Antibody Fv design against an Arm DNA-binding domain-containing protein

The target is an Arm DNA-binding domain-containing protein from Bacteroidota, possibly a single domain of it.

Target sequence: MKSNFHLLFYIRKQKNYKGSTMPIYMRITVNGKRADMSAGRDCDPTKWNSHSGRGIGTKEEIKALNNYLDSLQTKLQNAHYRA

Starting Fv, numbered sequentially along each chain: VH: EVQLQESGPSLVKPSQTLSLTCSVTGDSVTSLFWSWIRKFPGNKLEYMGYIFLGSFTTYHPSLKSRISITRDTSKNQYYLQLNSVTTEDTATYYCARTLNEYWGQGTSVTVSS VL: DIVLTQSPATLSVTPGDSVSLSCRASQSVRELLHWYQQKSHESPRLLIKYDDERLSGIPSRFSGSGSGTDFTLSINSVETEDFGMYFCQQGKNFRFTFGGGTKLEIK

Structure prediction before any mutation:
Amino acid sequence: MKSNFHLLFYIRKQKNYKGSTMPIYMRITVNGKRADMSAGRDCDPTKWNSHSGRGIGTKEEIKALNNYLDSLQTKLQNAHYRA
Amino acid sequence: EVQLQESGPSLVKPSQTLSLTCSVTGDSVTSLFWSWIRKFPGNKLEYMGYIFLGSFTTYHPSLKSRISITRDTSKNQYYLQLNSVTTEDTATYYCARTLNEYWGQGTSVTVSS
Amino acid sequence: DIVLTQSPATLSVTPGDSVSLSCRASQSVRELLHWYQQKSHESPRLLIKYDDERLSGIPSRFSGSGSGTDFTLSINSVETEDFGMYFCQQGKNFRFTFGGGTKLEIK
């Protein structure tokens, strides 16, 4: 039986934040154990869909962000599946 | 409770390969991050690299040409190989899990003729 | 790569003093900075993760703060057991690095 794997991309609400973009984090859960770390990109919170864990819109920077997140998710899921 | 224990030689000659084992209980070495970190004389820490999800490795740029981190899932162990060592590789070597909240006790390695 | 510069290199204090240890990053590492303590002859111990989240069992006299590139570990009323090395570490971009460390020693 394969262990459970879950990946969530999110923007973390931050005290004293004053910028226009915020870091995207990812939470990796394997068999109930969690690690949070950077997803390696930032996004404007007003252009972020917390349910899908993706950016909103059709602008090129949003498309590039979503392609990056898709690629990262696929890479991590494939590694877990094959492990 | 997660436990990690390093094992390997305490003395290695220059130009040889340093090989260390981390034995893990309480978690799978294919889940999350499994790291090698060393402390030099003079109390400086260096993050050598990790294996993540049993597949992805990332190494310190200065070590990339001579370091390898691998795992054996059936033994629940992961390994450090450091090729072509010099006296500057003398350090205490630690294995550690995920954001390094669990550490082994460390193993002292001296590189000397 | 992200360089972490810790200062001071050595901080000499009397038990009961309150101190601040600095970690400055060459680029923003917001919410991904971690703090470790290492006493003589022990393995490092994670104190604070994600800038300000104290691990279970870490005394409340330890606190993390900061933003962007400038981070501080504060120790309110230093105790004799607190002397040792303190390191910051960043986890941005999947490449983890340590700062050079601050030695906290008895005056």

All structures and outcomes here are predictions from a structural model, plausible but untested by experiment.

Round 1. VH S55L and VL Y50Q are applied to the starting design, the first template. Predicted affinity falls sharply. In the template, VH Ser55 (CDR-H2) only grazes target Ala79, while VL Tyr50 (CDR-L2) rests against target Asp36 and hydrogen-bonds to its backbone. The variant cannot be placed reliably. Losing the tyrosine's contacts is a plausible cause, though the mutations are not tested separately.

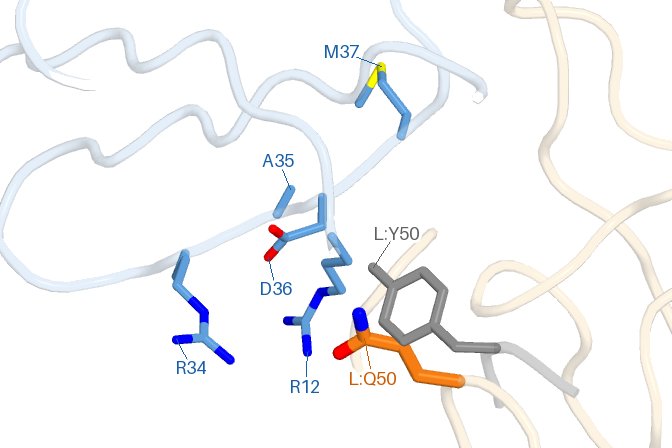
VL Y50Q near target Arg12 and Asp36, with the old side chain gray, the new one orange and target residues blue. The close-ups each come from a single predicted structure, whose polar contacts are dashed; the text follows the consensus of the predictions, so the two can differ.

Round 2. VH L32F with VH F52M is predicted to be neutral, and the template stays. In CDR-H1, VH Phe32 keeps the leucine's contacts with target Lys33 and Ala35 but trades Ile28 for Arg34. VH Met52 keeps target Leu76 and also loses Ile28. Elsewhere, VH Ser55 gains a hydrogen bond to the target Ala79 backbone and VL Arg30 loses one to target Tyr25, so gains and losses may cancel.

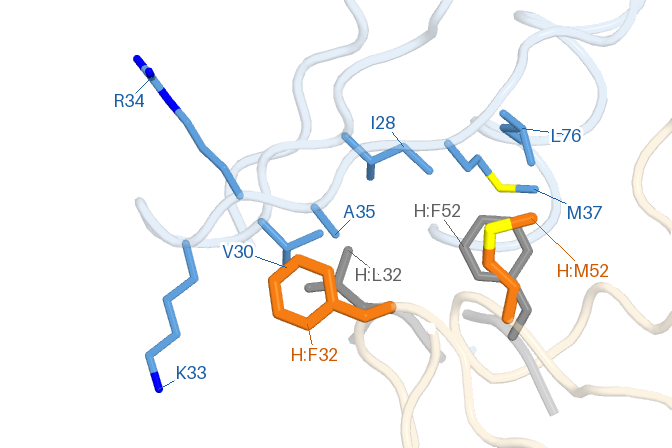
VH L32F and F52M near target Ile28, Lys33, Arg34, Ala35 and Leu76.

Round 3. VH L53Y plus VH T98I gives a poorer predicted binder. The template's VH Leu53 lies against target Phe5, Leu76 and Ala79, and VH Thr98 (CDR-H3) meets target Ala35. Both replacements are larger and may crowd these nonpolar surfaces, but the variant's placement is too uncertain to show it.

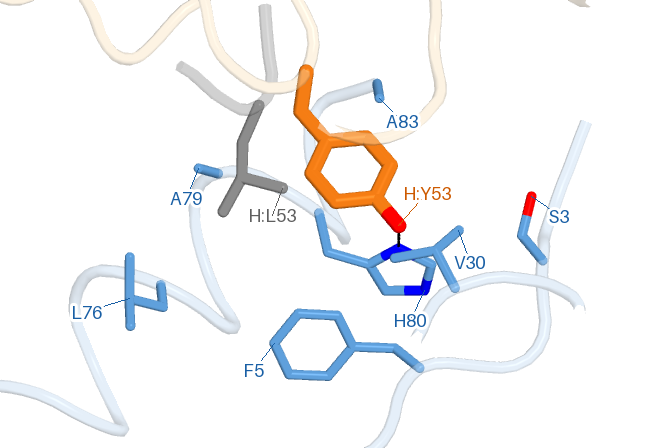
VH L53Y near target Phe5, Leu76 and Ala79.

Round 4. The combination of VH F56H, VL L32I and VL F94Y is computed to be strongly unfavorable. In the template, VH Phe56 covers target Lys75, Leu76 and Ala79; VL Leu32 meets target Tyr25, Met37 and Ser38; and VL Phe94 contacts target Met26 and Met37. No dependable complex emerges. Making both phenylalanines more polar may suit these largely hydrophobic patches poorly.

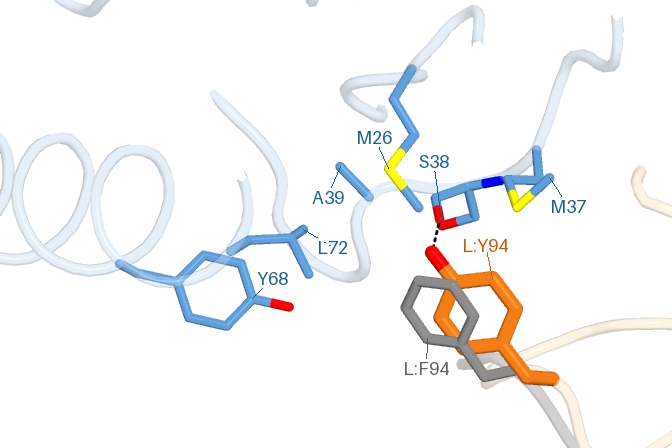
VL F94Y near target Met26, Met37 and Leu72.

Round 5. With VH L53H, VH R97E and VL E31S, predicted affinity falls steeply. Histidine brings polarity to the hydrophobic site of VH Leu53, glutamate reverses the charge of VH Arg97 at the fringe of target Lys33, and serine shortens VL Glu31, which contacts target Gln14. The new contacts are unresolved, and any of these changes could contribute.

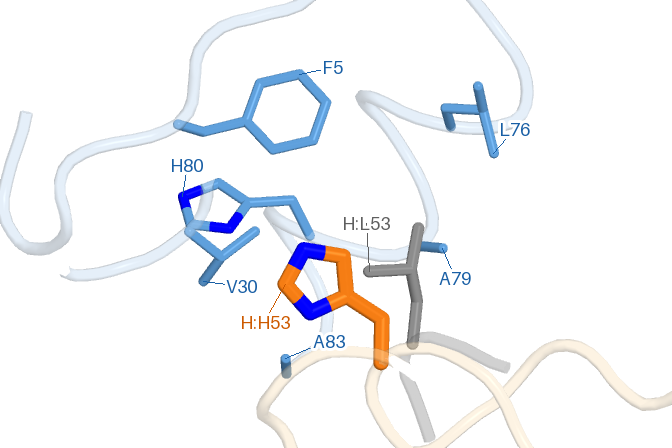
VH L53H among target Phe5, Val30, Leu76 and Ala79.

Round 6. VL R30Y and VL F94L leave predicted affinity about unchanged and are not kept. In CDR-L1, VL Tyr30 still touches target Pro23 but lacks the backbone hydrogen bond that arginine makes to Tyr25. In CDR-L3, VL Leu94 holds target Met37 and gives up Met26. A smaller hydrophobic residue seems tolerable there in this setting.

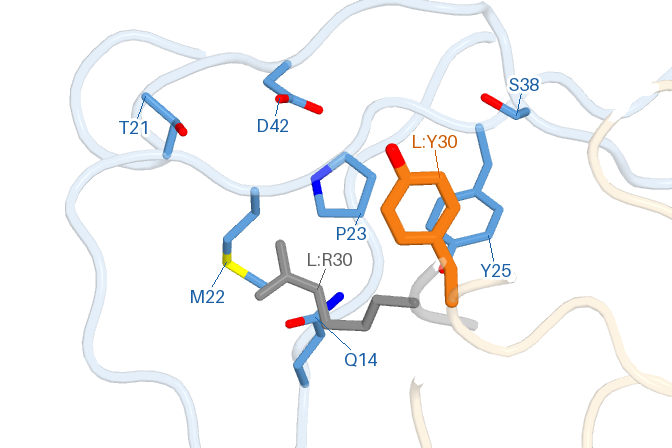
VL R30Y near target Pro23 and Tyr25.

Round 7. VL R30Y, now paired with VL L32N, is predicted to be deleterious. Asparagine replaces a leucine that lies against target Tyr25, Met37 and Ser38, and the model finds no convincing arrangement. Since R30Y is tolerated in round 6, suspicion falls on L32N or on this particular pairing of CDR-L1 changes.

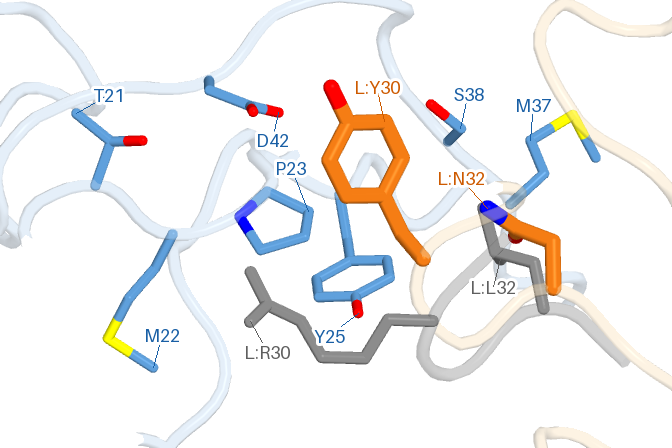
VL R30Y and L32N, laid onto the template's pose, near target Pro23, Tyr25 and Ser38.

Round 8. The variant with VH S31R and VH L53I is far inferior by the score. The template's small VH Ser31 sits against target Val30, where arginine may be hard to accommodate. Isoleucine keeps VH position 53 hydrophobic but branches closer to the backbone, which could alter its fit against target Phe5 and Leu76. Without a trustworthy structure, both ideas remain inferences.

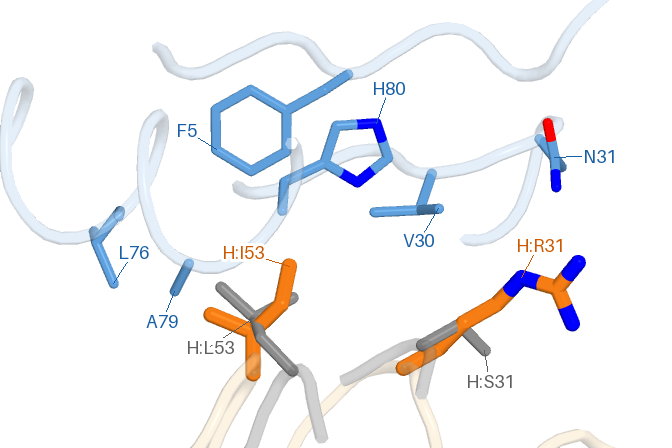
VH L53I and S31R near target Phe5, Val30 and Leu76.

Round 9. VH G26K, F56Y and L99R together make a much poorer predicted binder. In the template, VH Gly26 and Leu99 only skim target Lys33 and Asp36, respectively. The mutations add positive charge near a strand bearing target Lys33 and Arg34, and a hydroxyl to the ring lying on target Leu76. Either might be costly, but the binding mode is uncertain.

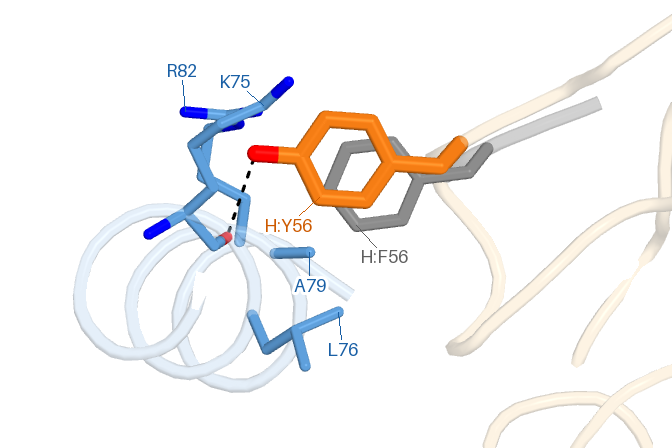
VH F56Y near target Lys75, Leu76 and Ala79.

Round 10. VH D27E, VL E31N and VL L32Y are computed to be very unfavorable as a set. VH Asp27 forms a salt bridge with target Lys33 in the template, and glutamate keeps the charge but changes its reach. VL Asn31 shortens the side chain meeting target Gln14, while VL Tyr32 may be too bulky beside target Tyr25. The model cannot settle on new contacts.

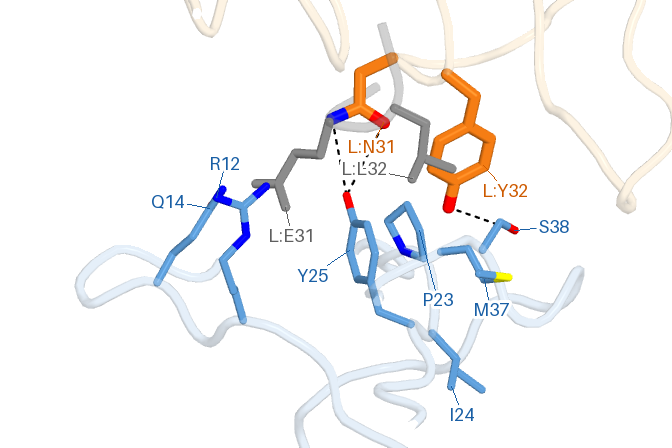
VL L32Y and E31N near target Gln14, Tyr25 and Ser38.

Round 11. VH F33I and VH F52L are introduced, and predicted affinity rises. VH Ile33 keeps the contact with target Met37, while VH Leu52 keeps target Ile28 and lets go of Leu76. The light chain adjusts too: the backbone hydrogen bond to target Tyr25 passes from VL Arg30 to VL Glu31, VL Tyr50 gains contact with that tyrosine, and VL Phe94 trades target Met37 for Ala39. Smaller aliphatic side chains may let the Fv sit more comfortably on the target's strands. This variant becomes the template.

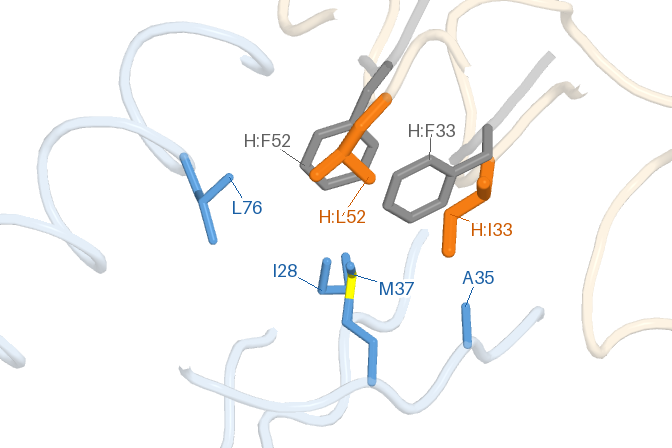
VH F52L and F33I near target Ile28, Ala35, Met37 and Leu76.

Round 12. VH S31F with VH L53A is predicted to be highly deleterious. VH Phe31 retains target Val30 and adds His80. However, VH Ala53 loses the leucine's packing against target Phe5 and Leu76 and scarcely reaches the helix, and VH Phe56 loses target Ala79. The added ring apparently fails to make up for an underfilled hydrophobic patch.

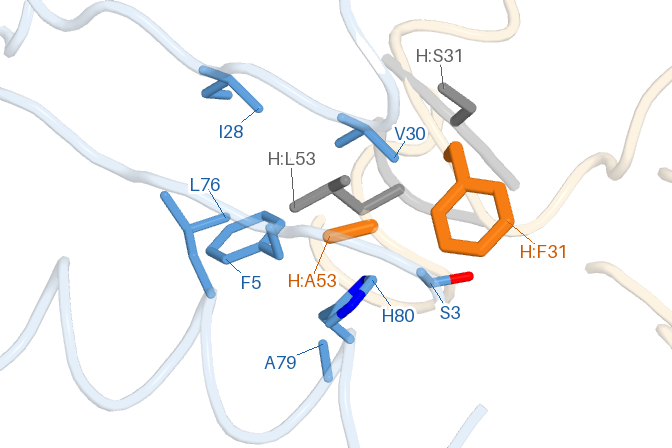
VH L53A and S31F near target Phe5, Val30, Leu76 and His80.

Round 13. After VH D27E, VL Y50L and VL F94Y, predicted affinity falls. VH Glu27 loses the aspartate's salt bridge to target Lys33. VL Leu50 gives up the tyrosine's packing against target Arg12, Tyr25 and Asp36, along with its hydrogen bond to the Asp36 backbone. VL Tyr94 merely brushes the target, where phenylalanine contacts target Met26, Ala39 and Gly40. A new salt bridge from VL Glu31 to target Arg12 seems insufficient compensation.

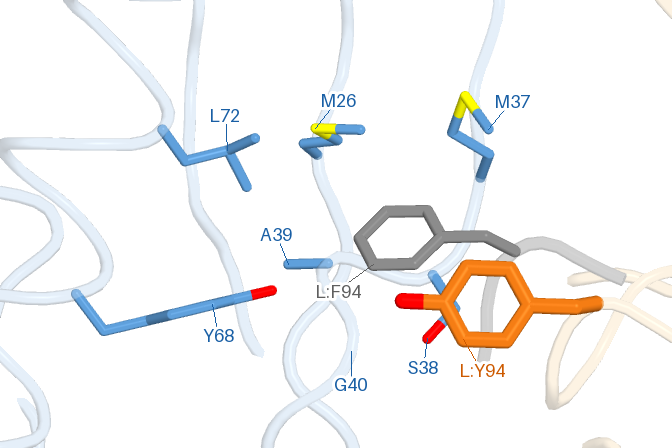
VL F94Y near target Met26, Ala39, Gly40 and Tyr68.

Round 14. The combination of VH D27N, VH S55I and VL N93R is computed to be favorable and becomes the template. The Fv shifts on the target. Whereas VH Ser55 hardly reaches target Ala79, VH Ile55 nestles against target Val30, His80 and Ala83. VL Arg93, replacing a marginal asparagine, hydrogen-bonds to the target Gly40 backbone, although it approaches the like charge of target Arg41. VH Asn27 loses the salt bridge and has no lasting contact. The wider hydrophobic coverage and new hydrogen bond plausibly outweigh these costs, but no mutation can be credited alone.

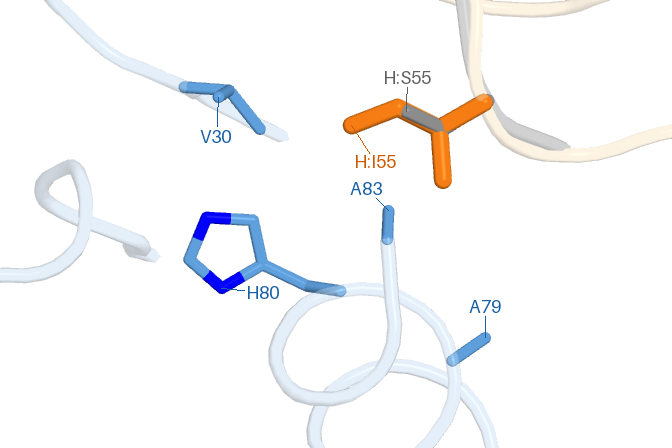
VH S55I near target Val30, Ala79, His80 and Ala83, with the earlier binder laid onto the variant's pose.

Round 15. VH I33F, VL R93N and VL F94L yield a far poorer predicted binder. The first two restore starting residues, adding bulk near target Met37 and removing the arginine that bonds to target Gly40. VL Phe94 contacts target Met26, Met37, Ala39 and Leu72 in this template, so leucine may cost more than in round 6. No reliable structure is available to distinguish these explanations.

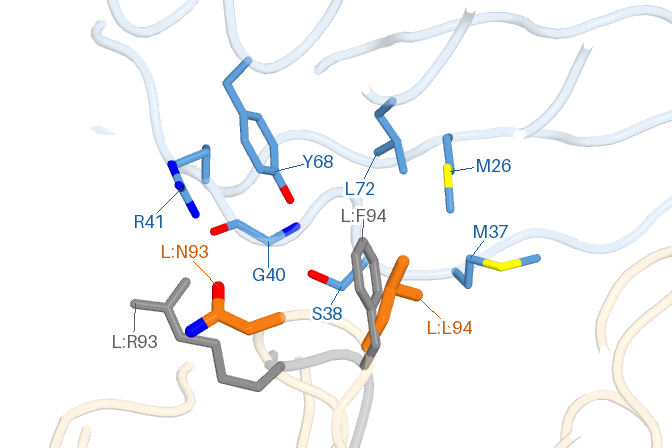
VL F94L and R93N near target Met26, Met37, Gly40 and Arg41.

Round 16. VL L32M with VL F96P is markedly inferior by the score. VL Met32 keeps target Tyr25 but loses the leucine's contacts with Pro23 and Ser38. VL Pro96 abandons the phenylalanine's contact with target Met37, and its constrained backbone may also distort CDR-L3. A salt bridge between VL Asp52 and target Lys15 disappears as well.

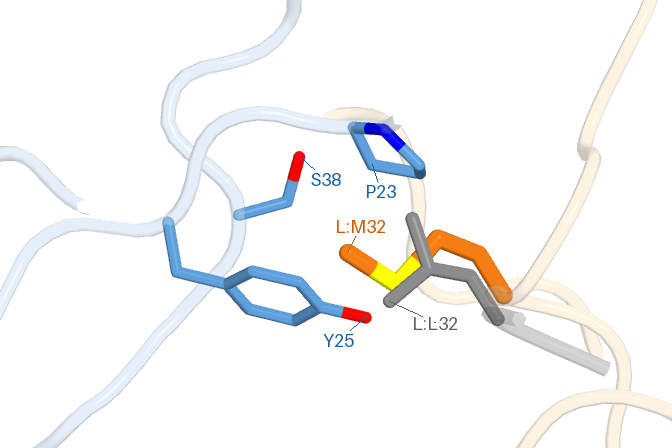
VL L32M near target Pro23, Tyr25 and Ser38.

Round 17. VH S28E plus VL L32N is predicted to be beneficial, and both are kept. VH Glu28 forms a salt bridge with target Lys33, which serine only grazes, giving that lysine an acidic partner again. VL Asn32 loses target Pro23 and Ser38 but stays against Tyr25 and now hydrogen-bonds to it. VL Arg30 gains a hydrogen bond to the target Thr21 backbone, while VL Asp52 loses its bridge to target Lys15. The contrast with round 7 suggests that the effect of L32N depends on the pose or the accompanying mutation.

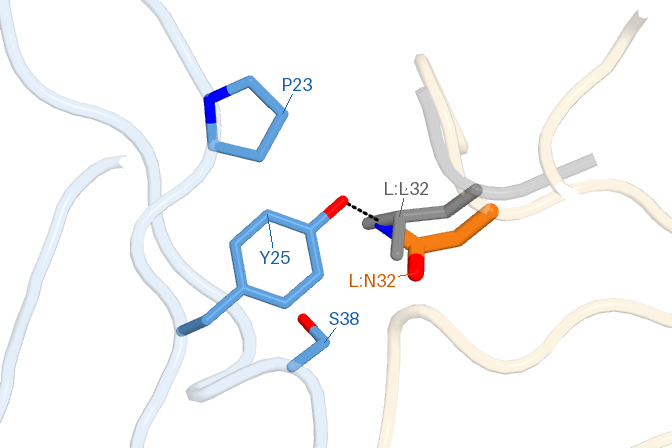
VL L32N near target Pro23, Tyr25 and Ser38.

The round 17 variant is the best overall, a far better predicted binder than the start, with a confidently modelled interface. It carries VH D27N, S28E, F33I, F52L and S55I, and VL L32N and N93R.

Final sequence: VH: EVQLQESGPSLVKPSQTLSLTCSVTGNEVTSLIWSWIRKFPGNKLEYMGYILLGIFTTYHPSLKSRISITRDTSKNQYYLQLNSVTTEDTATYYCARTLNEYWGQGTSVTVSS VL: DIVLTQSPATLSVTPGDSVSLSCRASQSVRENLHWYQQKSHESPRLLIKYDDERLSGIPSRFSGSGSGTDFTLSINSVETEDFGMYFCQQGKRFRFTFGGGTKLEIK

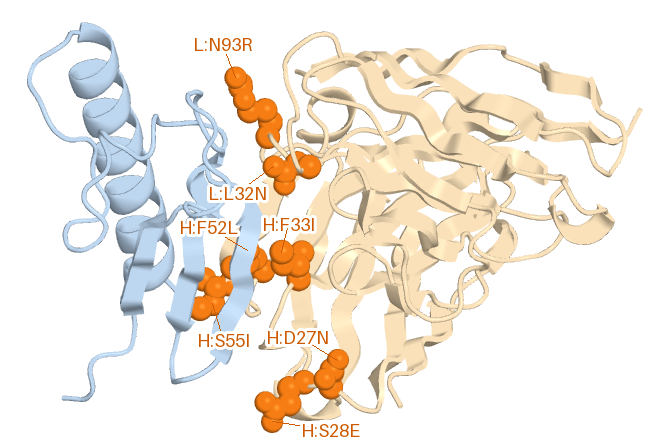
The final complex, with the target pale blue, the binder pale orange and side chains that differ from the start as orange spheres.

Against this target, the predictions favor a hydrophobic core built from CDR-H2 and CDR-L3. Aliphatic VH Leu52, Leu53 and Ile55 together cover target strand residues Ile28, Val30, Ala35 and Met37, while aromatic VH Phe56 spans target Phe5 and the helix at Leu76, Ala79 and His80. VL Phe94 and Phe96 share target Met37, with the former also reaching Met26 and Leu72. Around this core, the model favors polar partners: an acid facing target Lys33 (VH Glu28), hydrogen bonds to target Tyr25 (VL Glu31 and Asn32), and salt bridges from VL Glu53 and Lys92 to target Lys13 and Asp42, respectively.

What to avoid is less certain, because every mutation is tested in combination. The predictions disfavor all variants that replace VH Leu53 or VL Tyr50, put a more polar ring at VH 56 or VL 94, enlarge VH Ser31, or place proline at VL 96. Overall, they favor moderate bulk at VH 33 and 52, well-filled nonpolar patches, and polar groups placed where the target offers a partner.